# Mutations in a minibinder against YfiH

The target was the purine nucleoside phosphorylase YfiH from Shigella flexneri.

Target sequence: MSKLIVPQWPLPKGVAACSSTRIGGVSLPPYDSLNLGAHCGDNPDHVEENRKRLFAAGNLPSKPVWLEQVHGKDVLKLTGEPYASKRADASYSNTPGTVCAVMTADCLPVLFCNRAGTEVAAVHAGWRGLCAGVLEETVSCFADKPENILAWLGPAIGPRAFEVGAEVREAFMAVDAKASAAFIQHGDKYLADIYQLARQRLANVGVEQIFGGDRCTYTENETFFSYRRDKTTGRMASFIWLI

Starting minibinder sequence: QRFPNYDELSDEQFFLLLMLERFAEQNPDDPAAGRRQFERLFAEKGPGLTPEERDVFERLMDERFR

All structures and effects on binding described here came from computational prediction, and none was measured in a laboratory.

## F15R

The first mutant replaced F15, in the binder's first helix, with arginine. The starting design, which served as the template, could not be placed reliably on YfiH, so F15 had no assignable partners. Predicted affinity decreased, and the mutation was dropped. The mutant's placement was also uncertain, leaving no contacts to explain the loss.

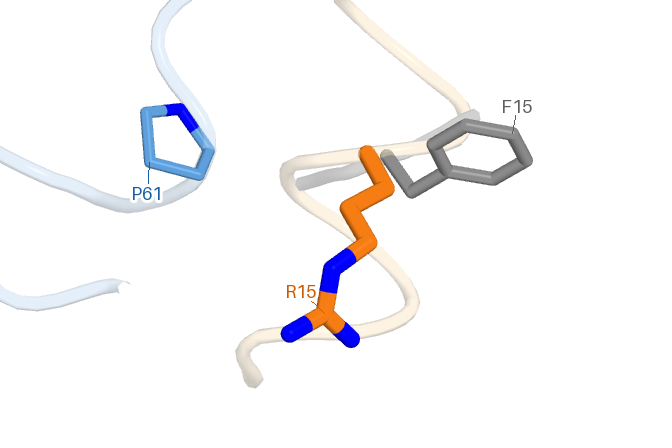
F15R near target P61, with the old binder overlaid on the new pose, the old side chain in gray, the new one in orange and the target in blue. The close-ups each come from a single predicted structure, whose polar contacts are dashed; the text goes by what most predictions agree on, which may be fewer bonds.

## E44R

E44R reversed a charge in the binder's second helix, at a position with no established target partners. Predicted affinity stayed about the same, and the template was kept. The binder still lacked a dependable binding mode.

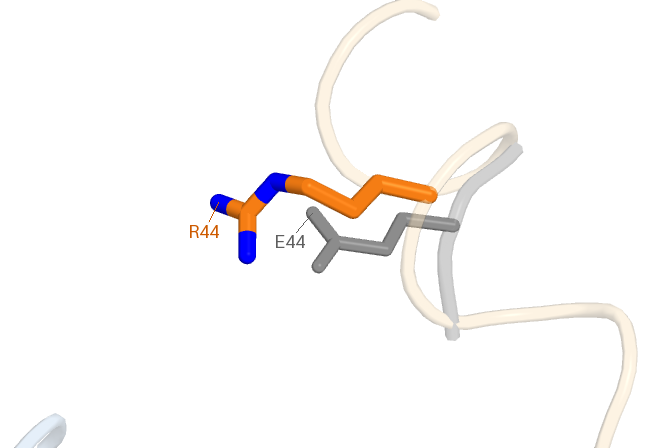
E44R, with no target residue near enough to draw.

## F15Y

Tyrosine added a hydroxyl to the ring of binder F15, whose contacts were still undefined. There was no appreciable change in predicted affinity. The model remained unsure where the binder sat, and F15 was retained.

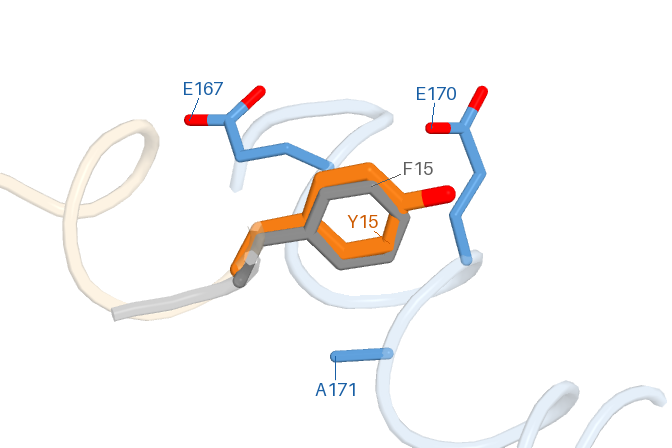
F15Y with target E167, E170 and A171.

## D7G

D7G removed an acidic side chain from the loop before the binder's first helix. No contacts could be assigned to the aspartate. Predicted affinity increased, and this mutant became the template.

The binder now had a credible position on YfiH, with G7 just grazing target V70, H71 and R128. Glycine takes little room and allows backbone angles that other residues disfavor, so it probably helped the loop settle against the target while contributing little contact itself.

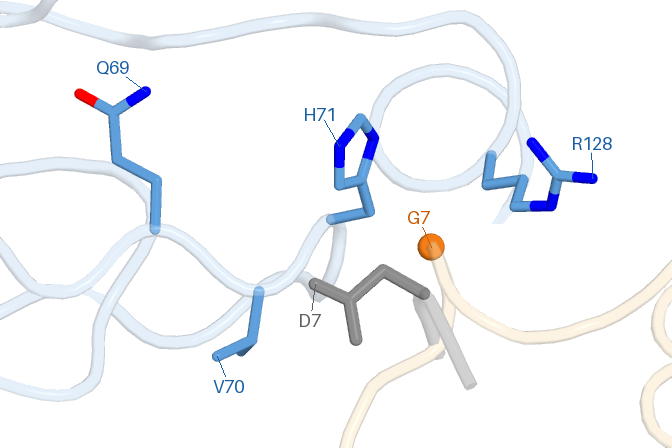
D7G with target Q69, V70, H71 and R128.

## F3W

Binder F3, a loop residue that only brushed target R87, was enlarged to tryptophan. Predicted affinity was essentially unchanged, so the template stood. W3 made the same marginal contact, suggesting that the position lay too far toward the edge for a larger ring to help.

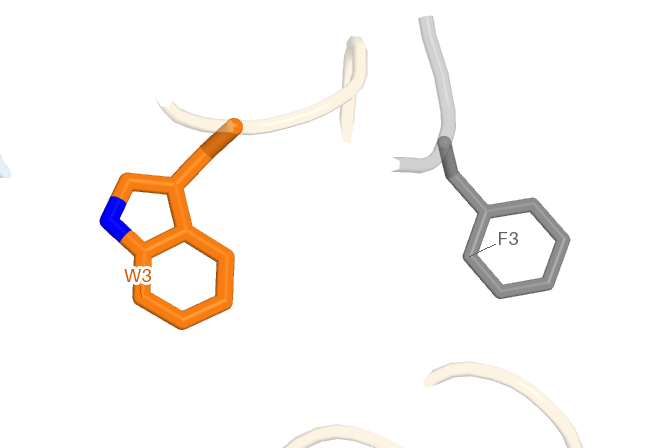
F3W, with the old binder overlaid on the new pose and no target residue within drawing range.

## L18F

In the binder's first helix, L18 rested against target A171 and was changed to phenylalanine. Predicted affinity increased greatly, and L18F joined D7G in the template.

F18 kept the contact with target A171 and also reached C131 and V175. The larger ring likely filled this nonpolar patch better than leucine. Nearby contacts shifted too: binder D11 gained a hydrogen bond to target W127 and binder F15 settled against target E167, while binder F14 lost its contact with target C131. Some of the benefit may therefore have come from better seating of the whole helix.

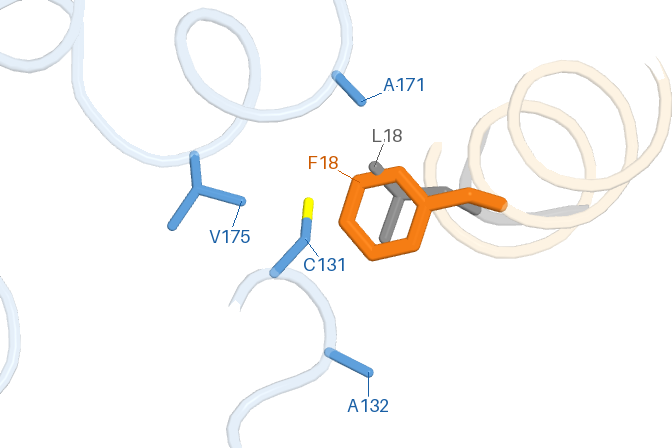
L18F with target C131, A132, A171 and V175.

## F15L

Binder F15, which now lay across target E167, E170 and A171, was replaced with leucine. The mutation decreased predicted affinity and was discarded.

L15 touched the same residues, but hydrogen bonds were lost between the binder's P4 backbone and target R87, and between binder D11 and target W127. Binder Y6 and F14 gained contacts with target R128 and C131, respectively, and D11 no longer sat close to the like charge of target E167. These changes apparently did not compensate. A flat ring may have supported the helix better than a branched side chain.

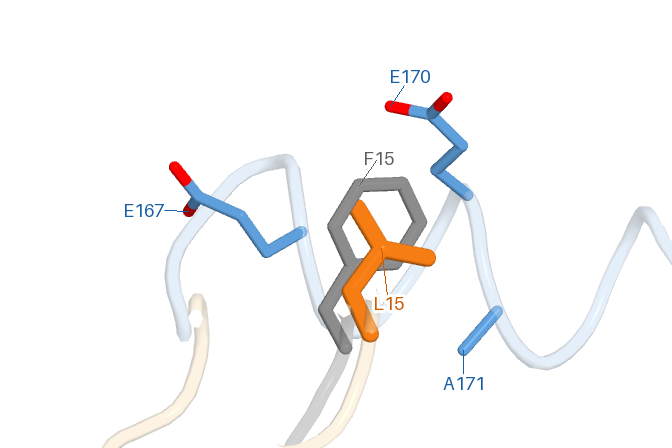
F15L with target E167, E170 and A171.

## Y6L

Y6L changed a binder loop residue that lay against target H71 and G72, while its backbone hydrogen-bonded to target R128 and to the backbone of V70. Predicted affinity held roughly steady, and the template kept Y6. Leucine lost the G72 contact but preserved the H71 contact and both hydrogen bonds. The position seemed to depend more on its backbone than on an aromatic ring.

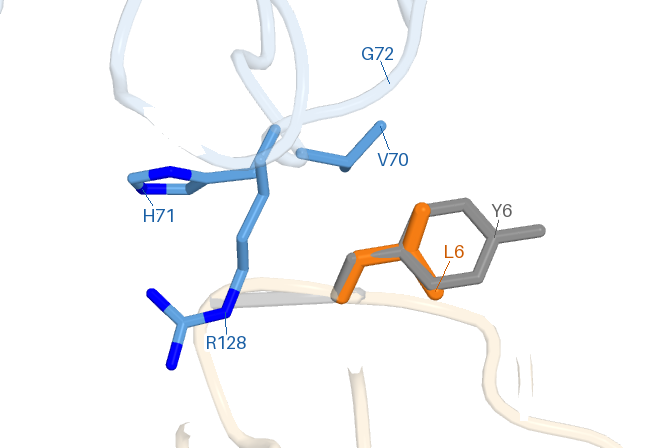
Y6L with target V70, H71, G72 and R128.

## E44R on the D7G/L18F template

Binder E44, which had no consistent contact with the target, was again changed to arginine. Predicted affinity hardly moved, and the mutation was not carried forward. R44 did form a salt bridge with target E170. Charge pairs at the edge of an interface often barely repay the cost of shedding water and ordering a long side chain, which may have applied here.

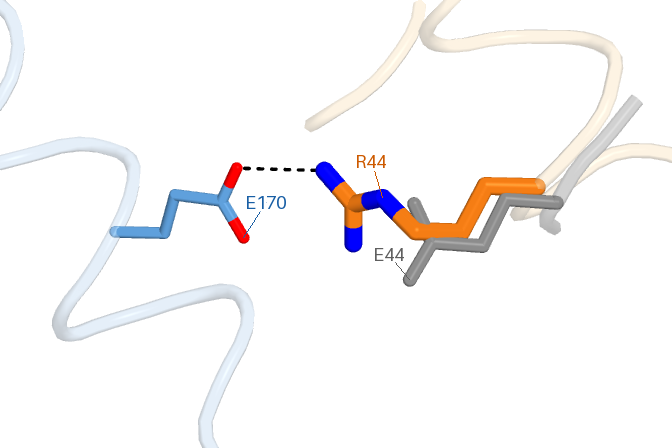
E44R with target E170.

## G7A

Alanine added a methyl group at binder G7, where the loop skimmed target V70, H71 and R128. A decrease in predicted affinity followed, so glycine stayed.

A7 pressed against target H71, and binder Y6 gained packing with target R128. However, the hydrogen bonds from binder P4 to target R87 and from binder D11 to target W127 disappeared. Since glycine outperformed both alanine and aspartate, the loop probably needed its small size or its backbone freedom.

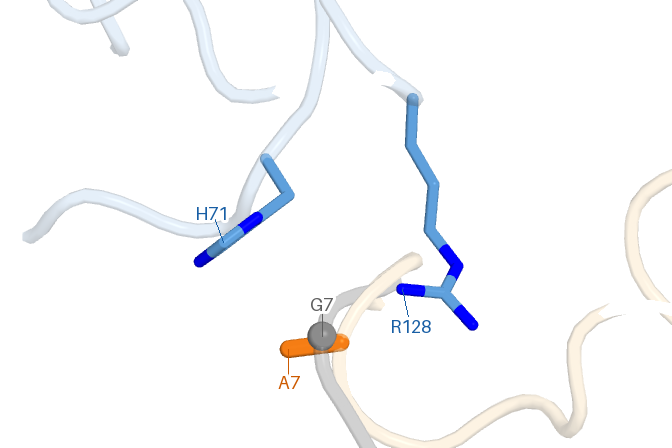
G7A with target H71 and R128.

## M19W

M19, in the binder's first helix, leaned on target A174 and was replaced with tryptophan. Predicted affinity decreased sharply, and M19 was retained. The mutant could no longer be placed with confidence. A rigid indole may have been too bulky for a space that suited flexible methionine, although no reliable contacts were available to confirm this.

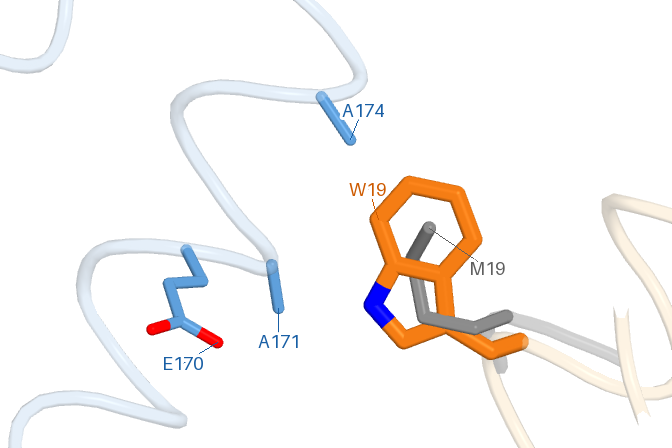
M19W with target E170, A171 and A174.

## D11T

D11T removed a charge from the binder's first helix. The aspartate formed a salt bridge with target R128 and a hydrogen bond to W127. It also nestled against target W127, E167 and V168, close to the negative charge of E167. The result was a large decrease in predicted affinity, and the template was unchanged.

T11 kept the packing and hydrogen-bonded to target E167, but lost the salt bridge and the bond to W127. Those interactions appeared to be worth much more than relief from the nearby like charge.

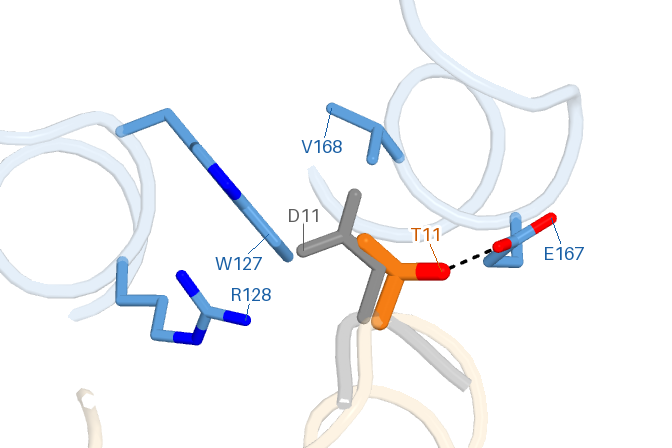
D11T with target W127, R128, E167 and V168.

## N5Y, D11L and F18M

This mutant combined N5Y in the binder's loop with D11L and F18M in its first helix. N5 had touched target V70, D11 had bonded to target W127 and R128 beside E167 and V168, and F18 had covered target C131, A171 and V175. Predicted affinity decreased steeply, and none of the mutations was kept.

No trustworthy complex emerged. Losing the aspartate was a plausible cause given D11T, as was losing the ring at position 18, but the individual effects could not be separated.

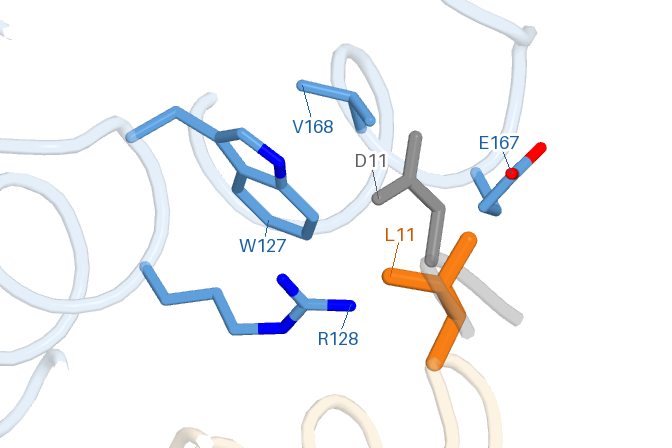
D11L with target W127, R128, E167 and V168.

## F15K

Lysine replaced binder F15, whose ring contacted target E167, E170 and A171. Predicted affinity decreased by a wide margin, and the mutant was set aside.

The binder adopted a different pose, in which K15 had no lasting contact with the target. Although the neighboring target glutamates might seem to invite a positive charge, this site apparently favored a ring lying over their nonpolar stems and A171. The earlier decrease with arginine was consistent with that reading.

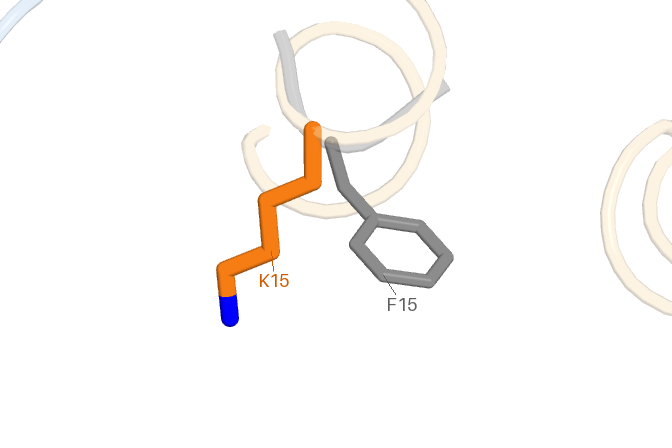
F15K, with the old binder overlaid on the new pose and no target residue close enough to show.

## Y6M, F14D and F15H

Y6M in the binder's loop was combined with F14D and F15H in its first helix. Y6 had contacted target H71 and G72, with backbone bonds to V70 and R128. F14 had rested on target W127 and R128, and F15 on target E167, E170 and A171. Together the mutations greatly decreased predicted affinity, and all were dropped.

The model could not settle on a binding mode. Replacing adjacent phenylalanines with more polar residues probably weakened the helix's hydrophobic face, though no single mutation could be blamed.

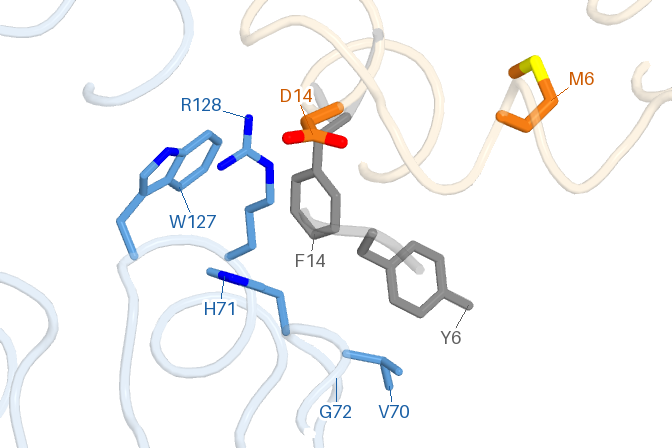
Y6M and F14D with target V70, H71, G72, W127 and R128, with the mutant overlaid on the template's pose.

## G48R

G48, in the binder's second helix, made no persistent target contact and was changed to arginine. Predicted affinity remained similar, and the template kept glycine. R48 found no stable partner either, which likely explained the lack of effect.

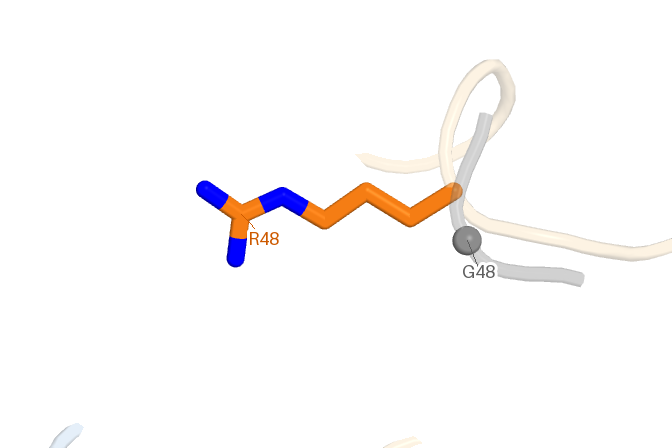
G48R, with no target residue near enough to draw.

## F15Y on the D7G/L18F template

Tyrosine was tried again at binder F15, now seated against target E167, E170 and A171. This left predicted affinity about level, and F15 stayed in the template.

Y15 preserved the packing and added a hydrogen bond to target E170, which may simply have replaced bonds to water. Tyrosine was tolerated where leucine, lysine and arginine were not, pointing to the aromatic ring as the useful feature.

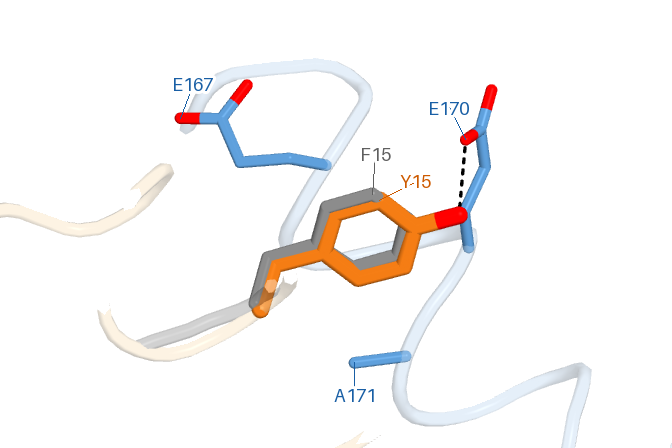
F15Y with target E167, E170 and A171.

## Y6L, E12V and K45Y

This mutant combined Y6L in the binder's loop, E12V in its first helix and K45Y in its second. Y6 had lain against target H71 and G72, with backbone bonds to V70 and R128. E12 had only grazed target E167, and K45 had scarcely reached target E170. Predicted affinity increased, and all three mutations entered the template.

L6 kept the backbone bonds and the contact with target H71. V12 and Y45 both packed against target E167, and Y45 hydrogen-bonded to target E170, although binder E44 now sat near that residue's like charge. Because Y6L alone had been neutral, the gain probably came from E12V, K45Y or the combination. Removing an acid beside target E167 and covering its stem could both have helped, but neither mutation was tested alone.

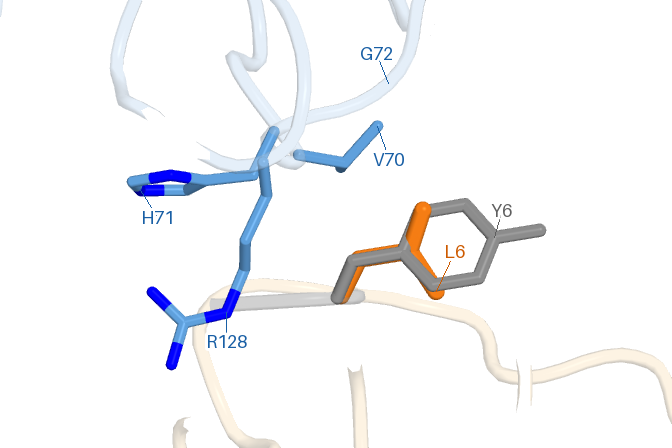
Y6L with target V70, H71, G72 and R128.

## Final design: Y6L, D7G, E12V, L18F and K45Y

The last template was the best design overall, with a confidently modelled interface and a large increase in predicted affinity over the start.

Final sequence: QRFPNLGELSDVQFFLLFMLERFAEQNPDDPAAGRRQFERLFAEYGPGLTPEERDVFERLMDERFR

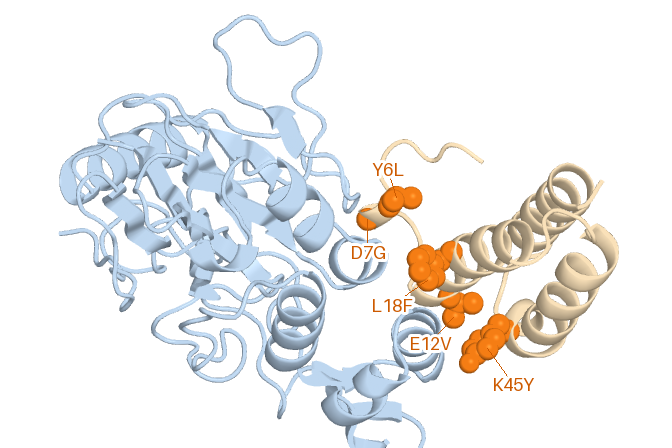
The final complex, with YfiH in pale blue, the binder in pale orange and the side chains that differ from the start as orange spheres.

## What the predictions favored

In the binder's loop, the predictions favored backbone hydrogen bonds: P4 to target R87, L6 to target V70 and R128, and L9 to target R128. Position 6 accepted leucine or tyrosine, whereas position 7 did best with glycine.

Along the first helix, they favored aspartate at 11 to pair with target W127 and R128, followed by a hydrophobic face. This comprised F14 against target W127 and R128, phenylalanine or tyrosine at 15 over target E167, E170 and A171, and phenylalanine at 18 on target C131, A132, A171 and V175. Flexible M19 met target A174, and binder R22, which was never varied, contacted target A174 and V175. Valine at 12 and tyrosine at 45 were favored as part of a combination that covered target E167.

The changes to avoid, according to the predictions, were adding a side chain at binder position 7, removing the aspartate at 11, putting leucine or a positive charge at 15, and placing tryptophan at 19. Extra bulk at 3 and arginine at 44 or 48 offered no clear benefit. Around the target's E167 and E170, close packing appeared to serve better than simply supplying an opposite charge.